Substitutions in a minibinder against a Rhodococcus RES domain-containing protein

The binder covers a surface of the Rhodococcus RES domain-containing protein where strands, short helical stretches and loops meet, presenting a mix of nonpolar, aromatic and charged side chains. The binder is a helical protein of 74 residues. All structures and outcomes here come from computation, and none has been measured.

Target sequence: MSASRATPHLAAPPSPDTLRGRFPVHAVPAGTTTYRTHGAKFGPWWFGTSLGGRFDLPGPDGTCYTAESELITLLETWCGIRLIPSPEIAHRVISAVAVTRDLRLADATSNAAIGFGMTSEISTTTDYPLTQQWAQALRAAGFDGIRYWARHEMTHVHACYALFAPSGDQTSTVAAPTDFTVLGTDPLPDRTDLWDALHATAGIEVLDIPGSI

Starting binder: MTDKEKKQFLKWLAKYLAELLDPESRKKFKKLFDKLMKGFTSKNFVKSVVKIFQMFMKLAGNDFFDPEDLEYLE

Folding the sequences together gives this model.
């Protein structure tokens, strides 16, 4: 049996009172464009409570994930898989989105987060109960969301946002306006520029399934 | 594609995806795949491709999961 190194691990979050006003902030000005790849049947601003996501809240608030670049949304949707069947793409769209108010995100990409017991494991661990404890504490501390590095993106140039709001579909409409707006939506199969970029940078390929009319 | 070719493709896809999962998740995935193949018809081939992928993404952990993805898991 070989010895292993002991290293500090991602701690449980401190109390919301400890985090409030002290945990590092990433400010997102109103109208800042971010992106989300999603199914075509529903709007982009779905705040889920399934606890399937890294920072999902359990309700009555939920979490919606967006990213600072379009390419990250594709990498995160398919978990960095290199061969994607065309039917998996065909039912999806990519939206450019914005929130109409300033957001104060807990900055999980800041070295200052280390002082609160956070490590880079926040972005890479599969211990989702632990990362969800962080999400709950940060929400209770008054943050609008979390800025974090995507697990399946390697450059750390652009980040993801886990945004918090009441659960369900918050997409703004004329009949039911909200802060969560849509700037534009493209069918994902039409975005050959994104697929070409993924192929050139990561060797990701689309597998065409024959037999369609 | 013949029905035989469609089944071969689904088996290949499931094997490819299963190798990307940890051993515990791989066992769960294989059980789900075997159940899916019991209901296979040529008419549900395209839907089966998507369902296999959604089963994989649920086991792998997918932060960008949305309500439409849940419909495929039903």
């Amino acid at each position: 049996m070989s010895a292993s190194r002991a290293t500090p691990h991602l701690a449980a979050p401190p109390s919301p009172d400890t985090l409030r006003g002290r945990f590092p902030v990433h400010a997102v000005p109103a109208g800042t464009t971010t992106y989300r790849t999603h199914g075509a049947k529903f709007g982009p601003w779905w705040f889920g409570t399934s606890l399937g996501g890294r920072f999902d809240l359990p309700g009555p608030d939920g979490t919606c994930y967006t990213a600072e670049s379009e390419l990250i949304t594709l990498l995160e949707t398919w978990c960095g898989i290199r061969l994607i069947p065309s039917p998996e793409i065909a039912h999806r769209v990519i939206s450019a989105v914005a929130v109409t108010r300033d957001l104060r995100l807990a900055d999980a990409t800041s070295n200052a987060a280390i002082g609160f017991g956070m490590t880079s494991e926040i972005s890479t661990t599969t211990d989702y109960p632990l990362t969800q404890q962080w999400a709950q504490a940060l929400r209770a501390a008054g943050f609008d969301g979390i800025r974090y590095w995507a697990r399946h993106e390697m450059t750390h140039v652009h980040a993801c946002y886990a945004l918090f709001a009441p659960s369900g579909d918050q997409t703004s409409t004329v009949a039911a306006p909200t802060d969560f707006t849509v700037l534009g939506t493209d069918p994902l199969p039409d975005r050959t520029d994104l697929w070409d970029a993924l192929h050139a940078t990561a060797g990701i390929e689309v597998l065409d399934i024959p037999g369609s009319i | 594609m013949t029905d035989k070719e469609k089944k071969q493709f689904l088996k290949w896809l499931a094997k490819y995806l299963a190798e990307l999962l940890d051993p515990e998740s791989r066992k769960k995935f294989k059980k789900l795949f075997d159940k899916l193949m019991k209901g296979f018809t040529s008419k549900n081939f395209v839907k089966s491709v998507v369902k296999i992928f959604q089963m994989f993404m649920k086991l792998a952990g997918n932060d960008f999961f949305d309500p439409e993805d849940l419909e495929y898991l039903e």

Substitutions are always in the binder. Each mutant is built on, and compared with, the baseline, meaning the best design up to that point.

What does L17K do in the first helix?

Prediction: It is expected to reduce affinity sharply. The leucine only grazes target I81, yet the mutant has no reliably modelled binding arrangement. The charge may disturb the binder's own packing or its nonpolar face.

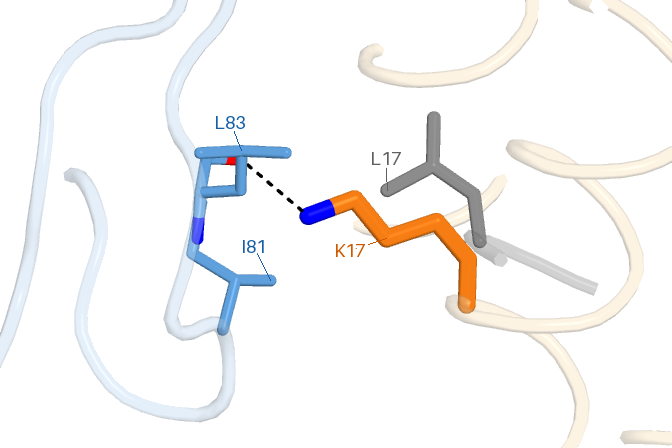
L17K beside target I81 and L83, with the old side chain gray, the new one orange and target residues blue. Throughout, dashed lines are the polar contacts of just the one model drawn; a bond that most other predictions lack is treated as absent in the text.

How does F9N+D63Q fare?

Prediction: A large loss of affinity is expected, and the binder cannot be placed with confidence. F9, in the first helix, rested against target L207 and I209. Loop residue D63 formed a salt bridge with target R54 and hydrogen bonds to its backbone and Y128. Either substitution could be responsible.

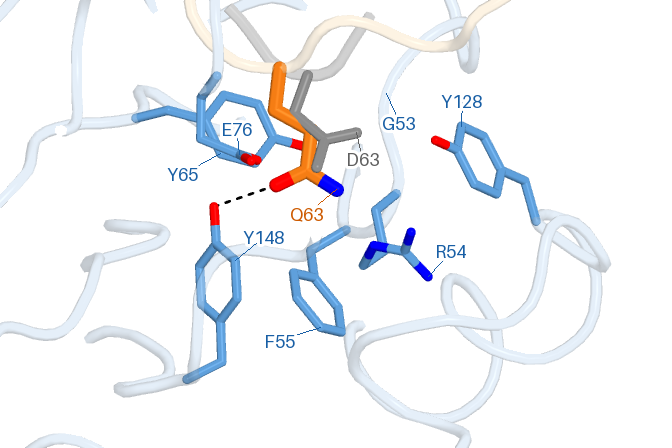
D63Q near target R54, Y65, E76 and Y128.

What follows from Q54M in the third helix?

Prediction: Expected affinity stays about the same. Glutamine's hydrogen bond to target E88 gives way to faint methionine contacts with E88 and R92, suggesting that the bond contributes little.

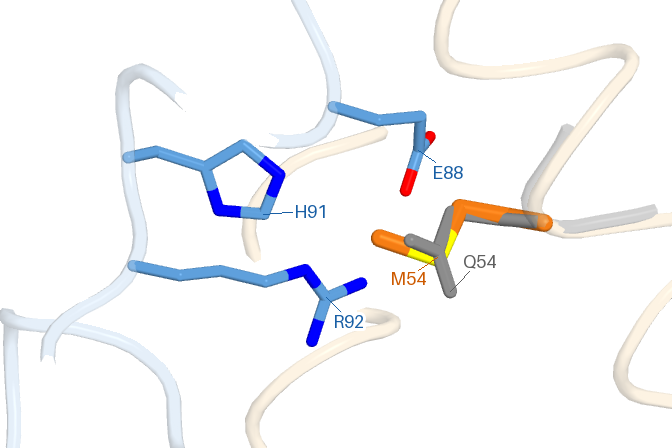
Q54M with target E88, H91 and R92.

And F53K, next door?

Prediction: This is expected to reduce affinity. The phenylalanine sits among target W78, I81, P85 and E88. Lysine forms a salt bridge with E88 but loses I81 and P85 and approaches positive R92. The ion pair seems a poor exchange for nonpolar packing.

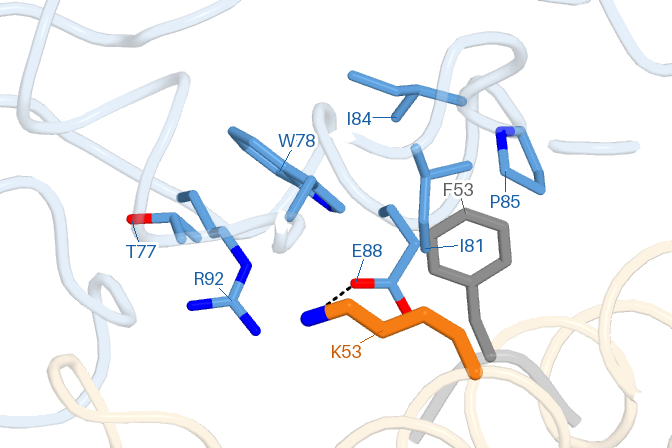
F53K among target W78, I81, P85, E88 and R92.

What is the effect of L20A+E71I?

Prediction: The pair is expected to enhance affinity and becomes the baseline. Position 20, in the first helix, only brushes target I81 before and after. In the fourth helix, isoleucine keeps glutamate's contact with target F42 but gives up the salt bridge to K41. New contacts appear elsewhere, including one between binder D66 and target R92, but neither substitution can be credited from this mutant alone.

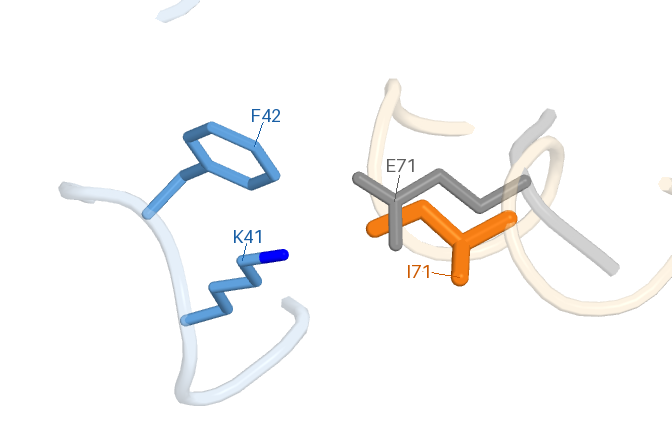
E71I beside target K41 and F42.

What happens with V46N+N62S?

Prediction: Affinity is expected to rise, and both are carried forward. In the third helix, N46 retains valine's contact with target P87 but loses S212. In the loop, S62 hydrogen-bonds to the target backbone at E76 and T77, whereas asparagine bonded to G52 and T77 and touched C79. The shorter serine may fit this backbone better, though the two effects are not separated.

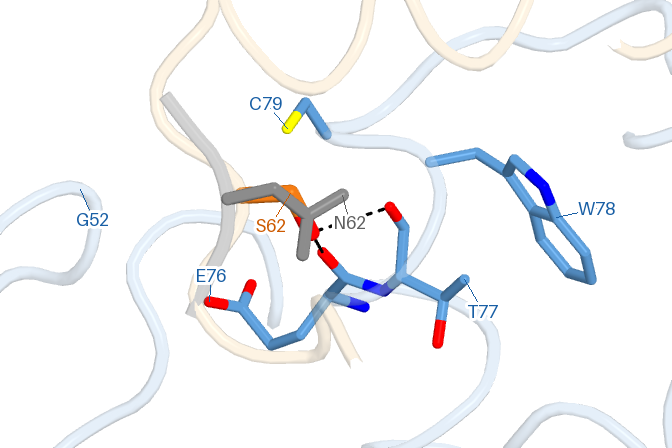
N62S near target G52, E76, T77 and C79.

How does D63W+I71W compare?

Prediction: Weaker binding is expected. W63 lies against target Y65 and E76 but lacks aspartate's hydrogen bonds to Y148 and the R54 backbone. W71 loses target F42 and finds no lasting partner. Both rings plausibly give up more than they add.

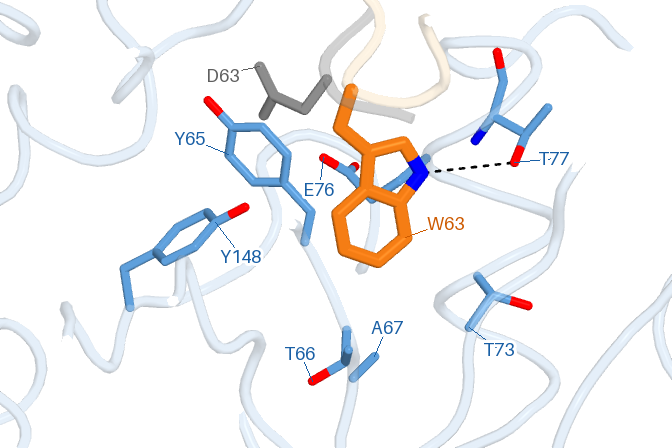
D63W near target Y65, E76 and Y148.

What does Q54D+A60W do in the third helix?

Prediction: The pair is expected to reduce affinity greatly. D54 gains a salt bridge to target R92 but faces the like charge of E88, to which glutamine had hydrogen-bonded. W60 touches target C79, as alanine did, while binder Y16 and L17 lose target I81. Repulsion, crowding or both may be at work.

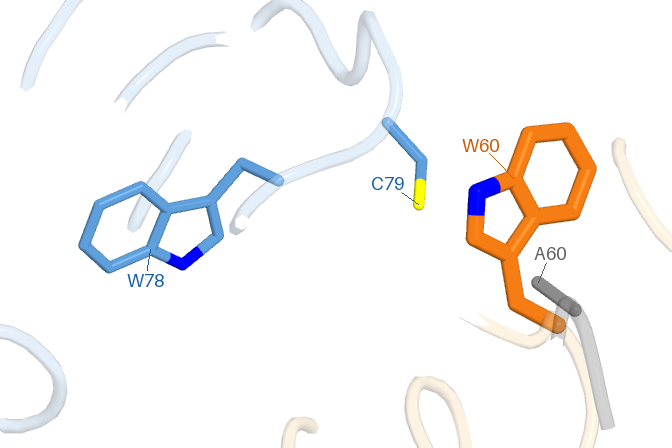
A60W beside target W78 and C79.

What about I71E, a return to the starting residue?

Prediction: It is expected to enhance affinity and joins the baseline. Glutamate keeps the contact with target F42 and restores the salt bridge to K41, a natural partner for an acid. This suggests that the earlier gain came from L20A, although its contacts do not show why.

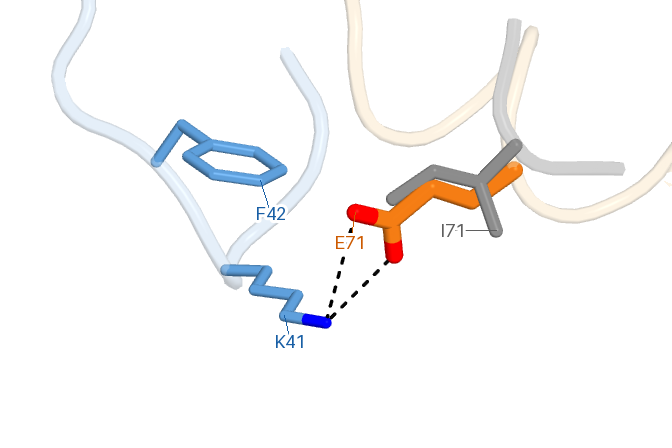
I71E with target K41 and F42.

How does D63I+E71F turn out?

Prediction: Expected affinity falls steeply. I63 touches target R54 and Y148, but its side chain cannot hydrogen-bond as aspartate's can. F71 loses the salt bridge to target K41 and hardly reaches F42. Polar pairing seems to matter at one or both sites.

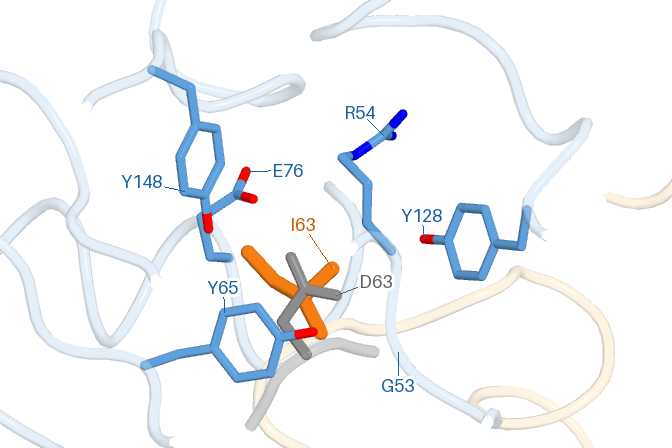
D63I near target R54, Y65 and Y148.

What comes of F56Y in the third helix?

Prediction: No real change in affinity is expected, and F56 stays. Both rings lie against target C79 and I81. Tyrosine adds a hydrogen bond to the C79 backbone, which may merely repay the cost of taking its hydroxyl out of water.

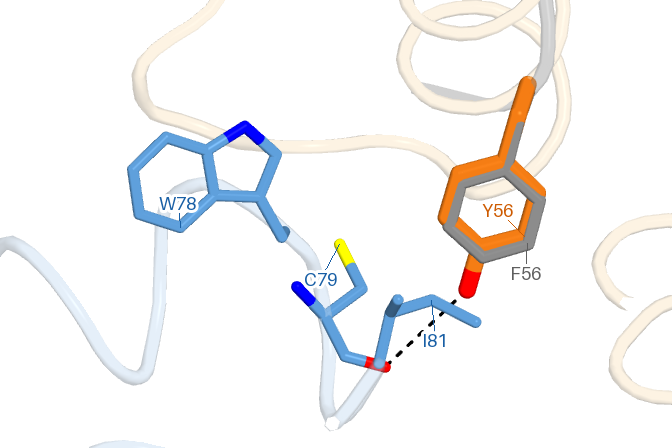
F56Y with target W78, C79 and I81.

And V50P, in the same helix?

Prediction: This is expected to reduce affinity severely. Valine nestles against target P87 and H91, while proline only skims E88 and H91. Binder N46 also loses target P87, and binder F53 loses target I84. Proline lacks the backbone NH that a helix needs, so it probably distorts this stretch.

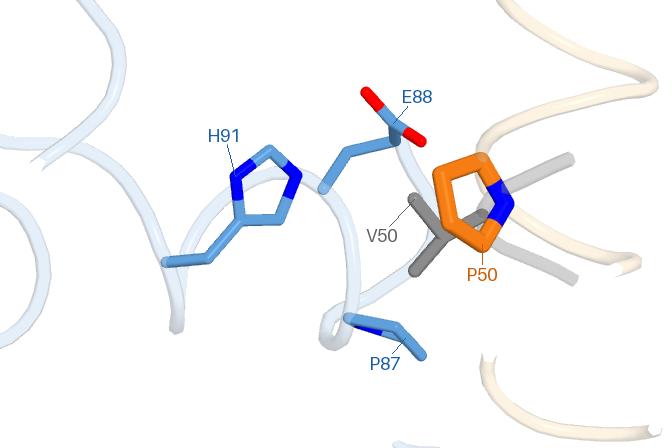
V50P near target P87, E88 and H91.

What does A60F do?

Prediction: Much weaker binding is expected. The ring extends beyond alanine's partner, target C79, to R151 and H152, but binder V50 loses target P87 and binder F53 loses target I84. Bulk here appears to push the helix out of position.

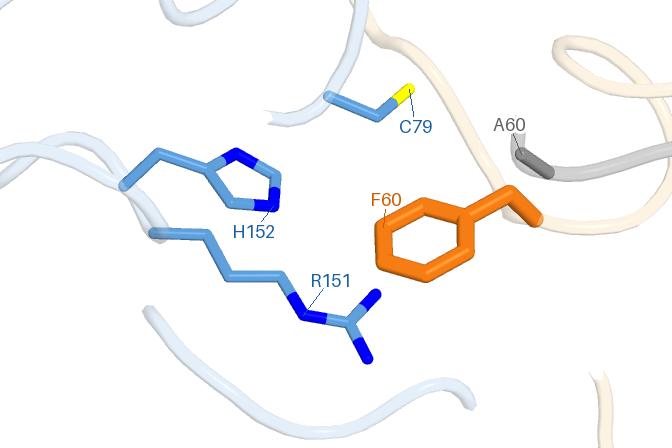
A60F with target C79, R151 and H152.

How does Q54A fare?

Prediction: It is expected to enhance affinity and is kept. Glutamine hydrogen-bonded to target E88 and R92, whereas alanine has no persistent target contact. Elsewhere, binder F9 regains target P85. The contacts do not clearly explain the gain. Alanine favors helices, and its small size may also help, since the longer methionine brought no benefit.

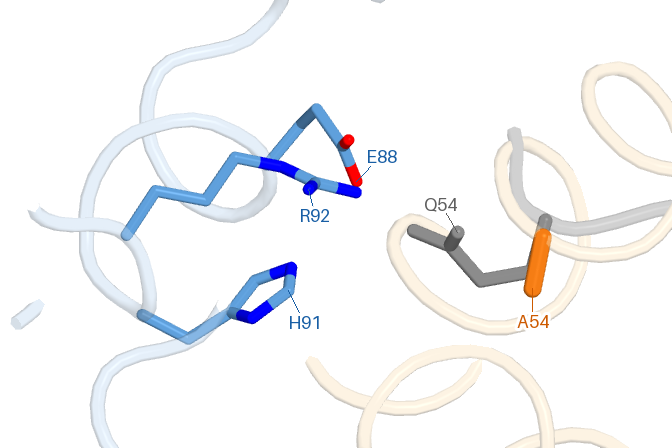
Q54A near target E88, H91 and R92.

What is the result of V50L+F56Q?

Prediction: A decline in affinity is expected. L50 keeps target P87 and H91 and adds E88, but Q56 makes only slight contact with target I81, which phenylalanine covered. Binder F9 also loses target L207. Losing the ring is a plausible cause, though the larger leucine may contribute.

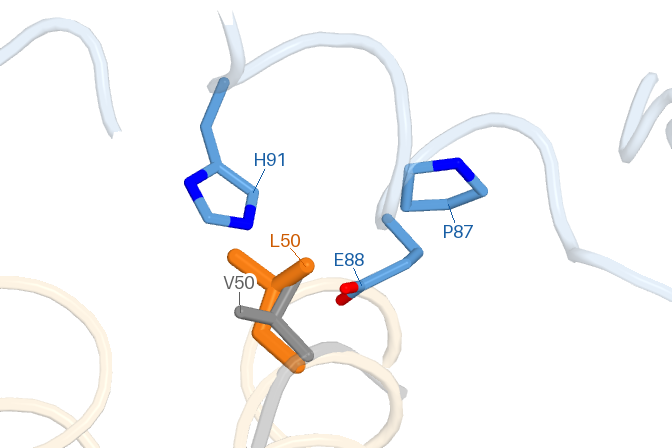
V50L with target P87, E88 and H91.

What happens with F64Y+E68D?

Prediction: Expected affinity is essentially unchanged, so the baseline stands. In the loop, Y64 keeps phenylalanine's contacts with target R36, Y65, T73, E76 and T77, losing T66. In the fourth helix, the shorter D68 retains the hydrogen bond to target H91 but not those to the A40 and K41 backbone. Together, these conservative substitutions seem tolerated.

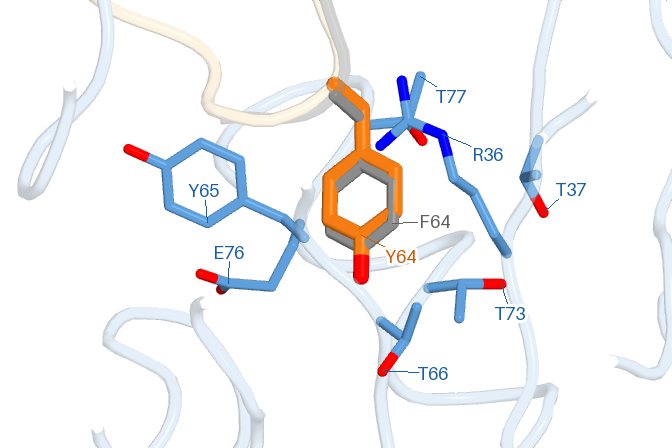
F64Y among target R36, Y65, T66, T73, E76 and T77.

How does F53H+A60I compare?

Prediction: The pair is expected to reduce affinity markedly. The smaller, more polar H53 keeps target I81 and E88 but loses W78, I84 and P85. I60 adds bulk with no partner beyond target C79. Both echo earlier losses at these positions, and their shares are unknown.

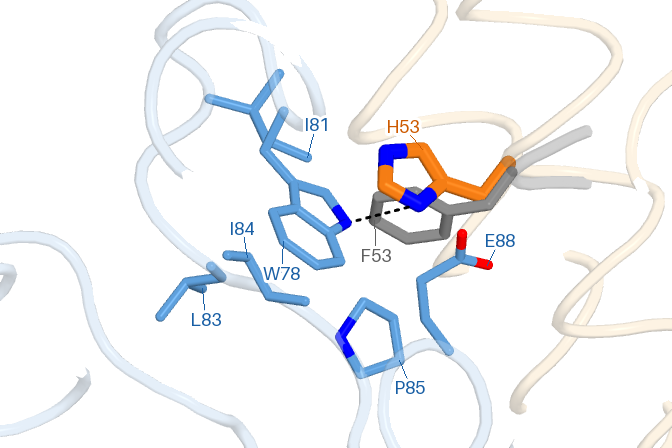
F53H among target W78, I81, I84, P85 and E88.

The best design overall carries L20A+V46N+Q54A+N62S, with E71 back as it began. It is predicted to bind far better than the starting binder, through a confidently modelled interface.

Final binder: MTDKEKKQFLKWLAKYLAEALDPESRKKFKKLFDKLMKGFTSKNFNKSVVKIFAMFMKLAGSDFFDPEDLEYLE

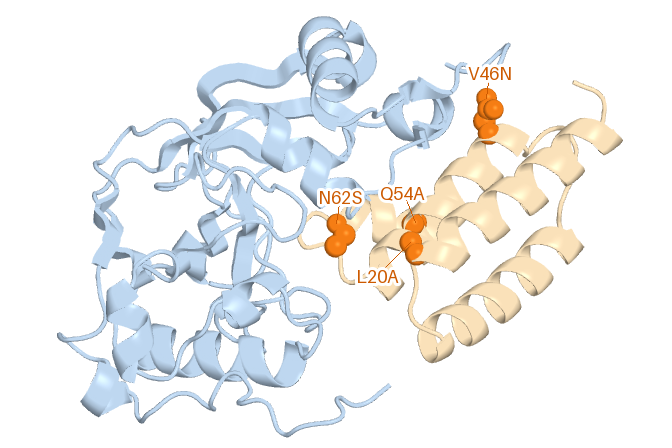
The final complex, with the target pale blue, the binder pale orange and side chains that differ from the start as orange spheres.

The predictions favor a nonpolar face over the target's W78, I81, L83, P85, P87, L207 and I209. The binder supplies it through F9, W12, Y16 and L17 in the first helix and V50, F53 and F56 in the third, although W12 and Y16 were never varied. Phenylalanine suits position 53, either phenylalanine or tyrosine suits 56, and alanine is preferred at 54 and 60. A20, N46 and S62 belong to the favored design, but none was tested singly.

Along the binder's loop and fourth helix, the predictions favor an aromatic ring at 64 and acidic side chains around it: D63 bonding to the target's R54 backbone and Y148, an acid at 68 facing target H91, and E71 pairing with target K41. Every replacement of D63 came with a second substitution, so its role is less certain. They argue against lysine at binder positions 17 and 53, proline at 50, bulk at 60, and nonpolar residues in place of E71.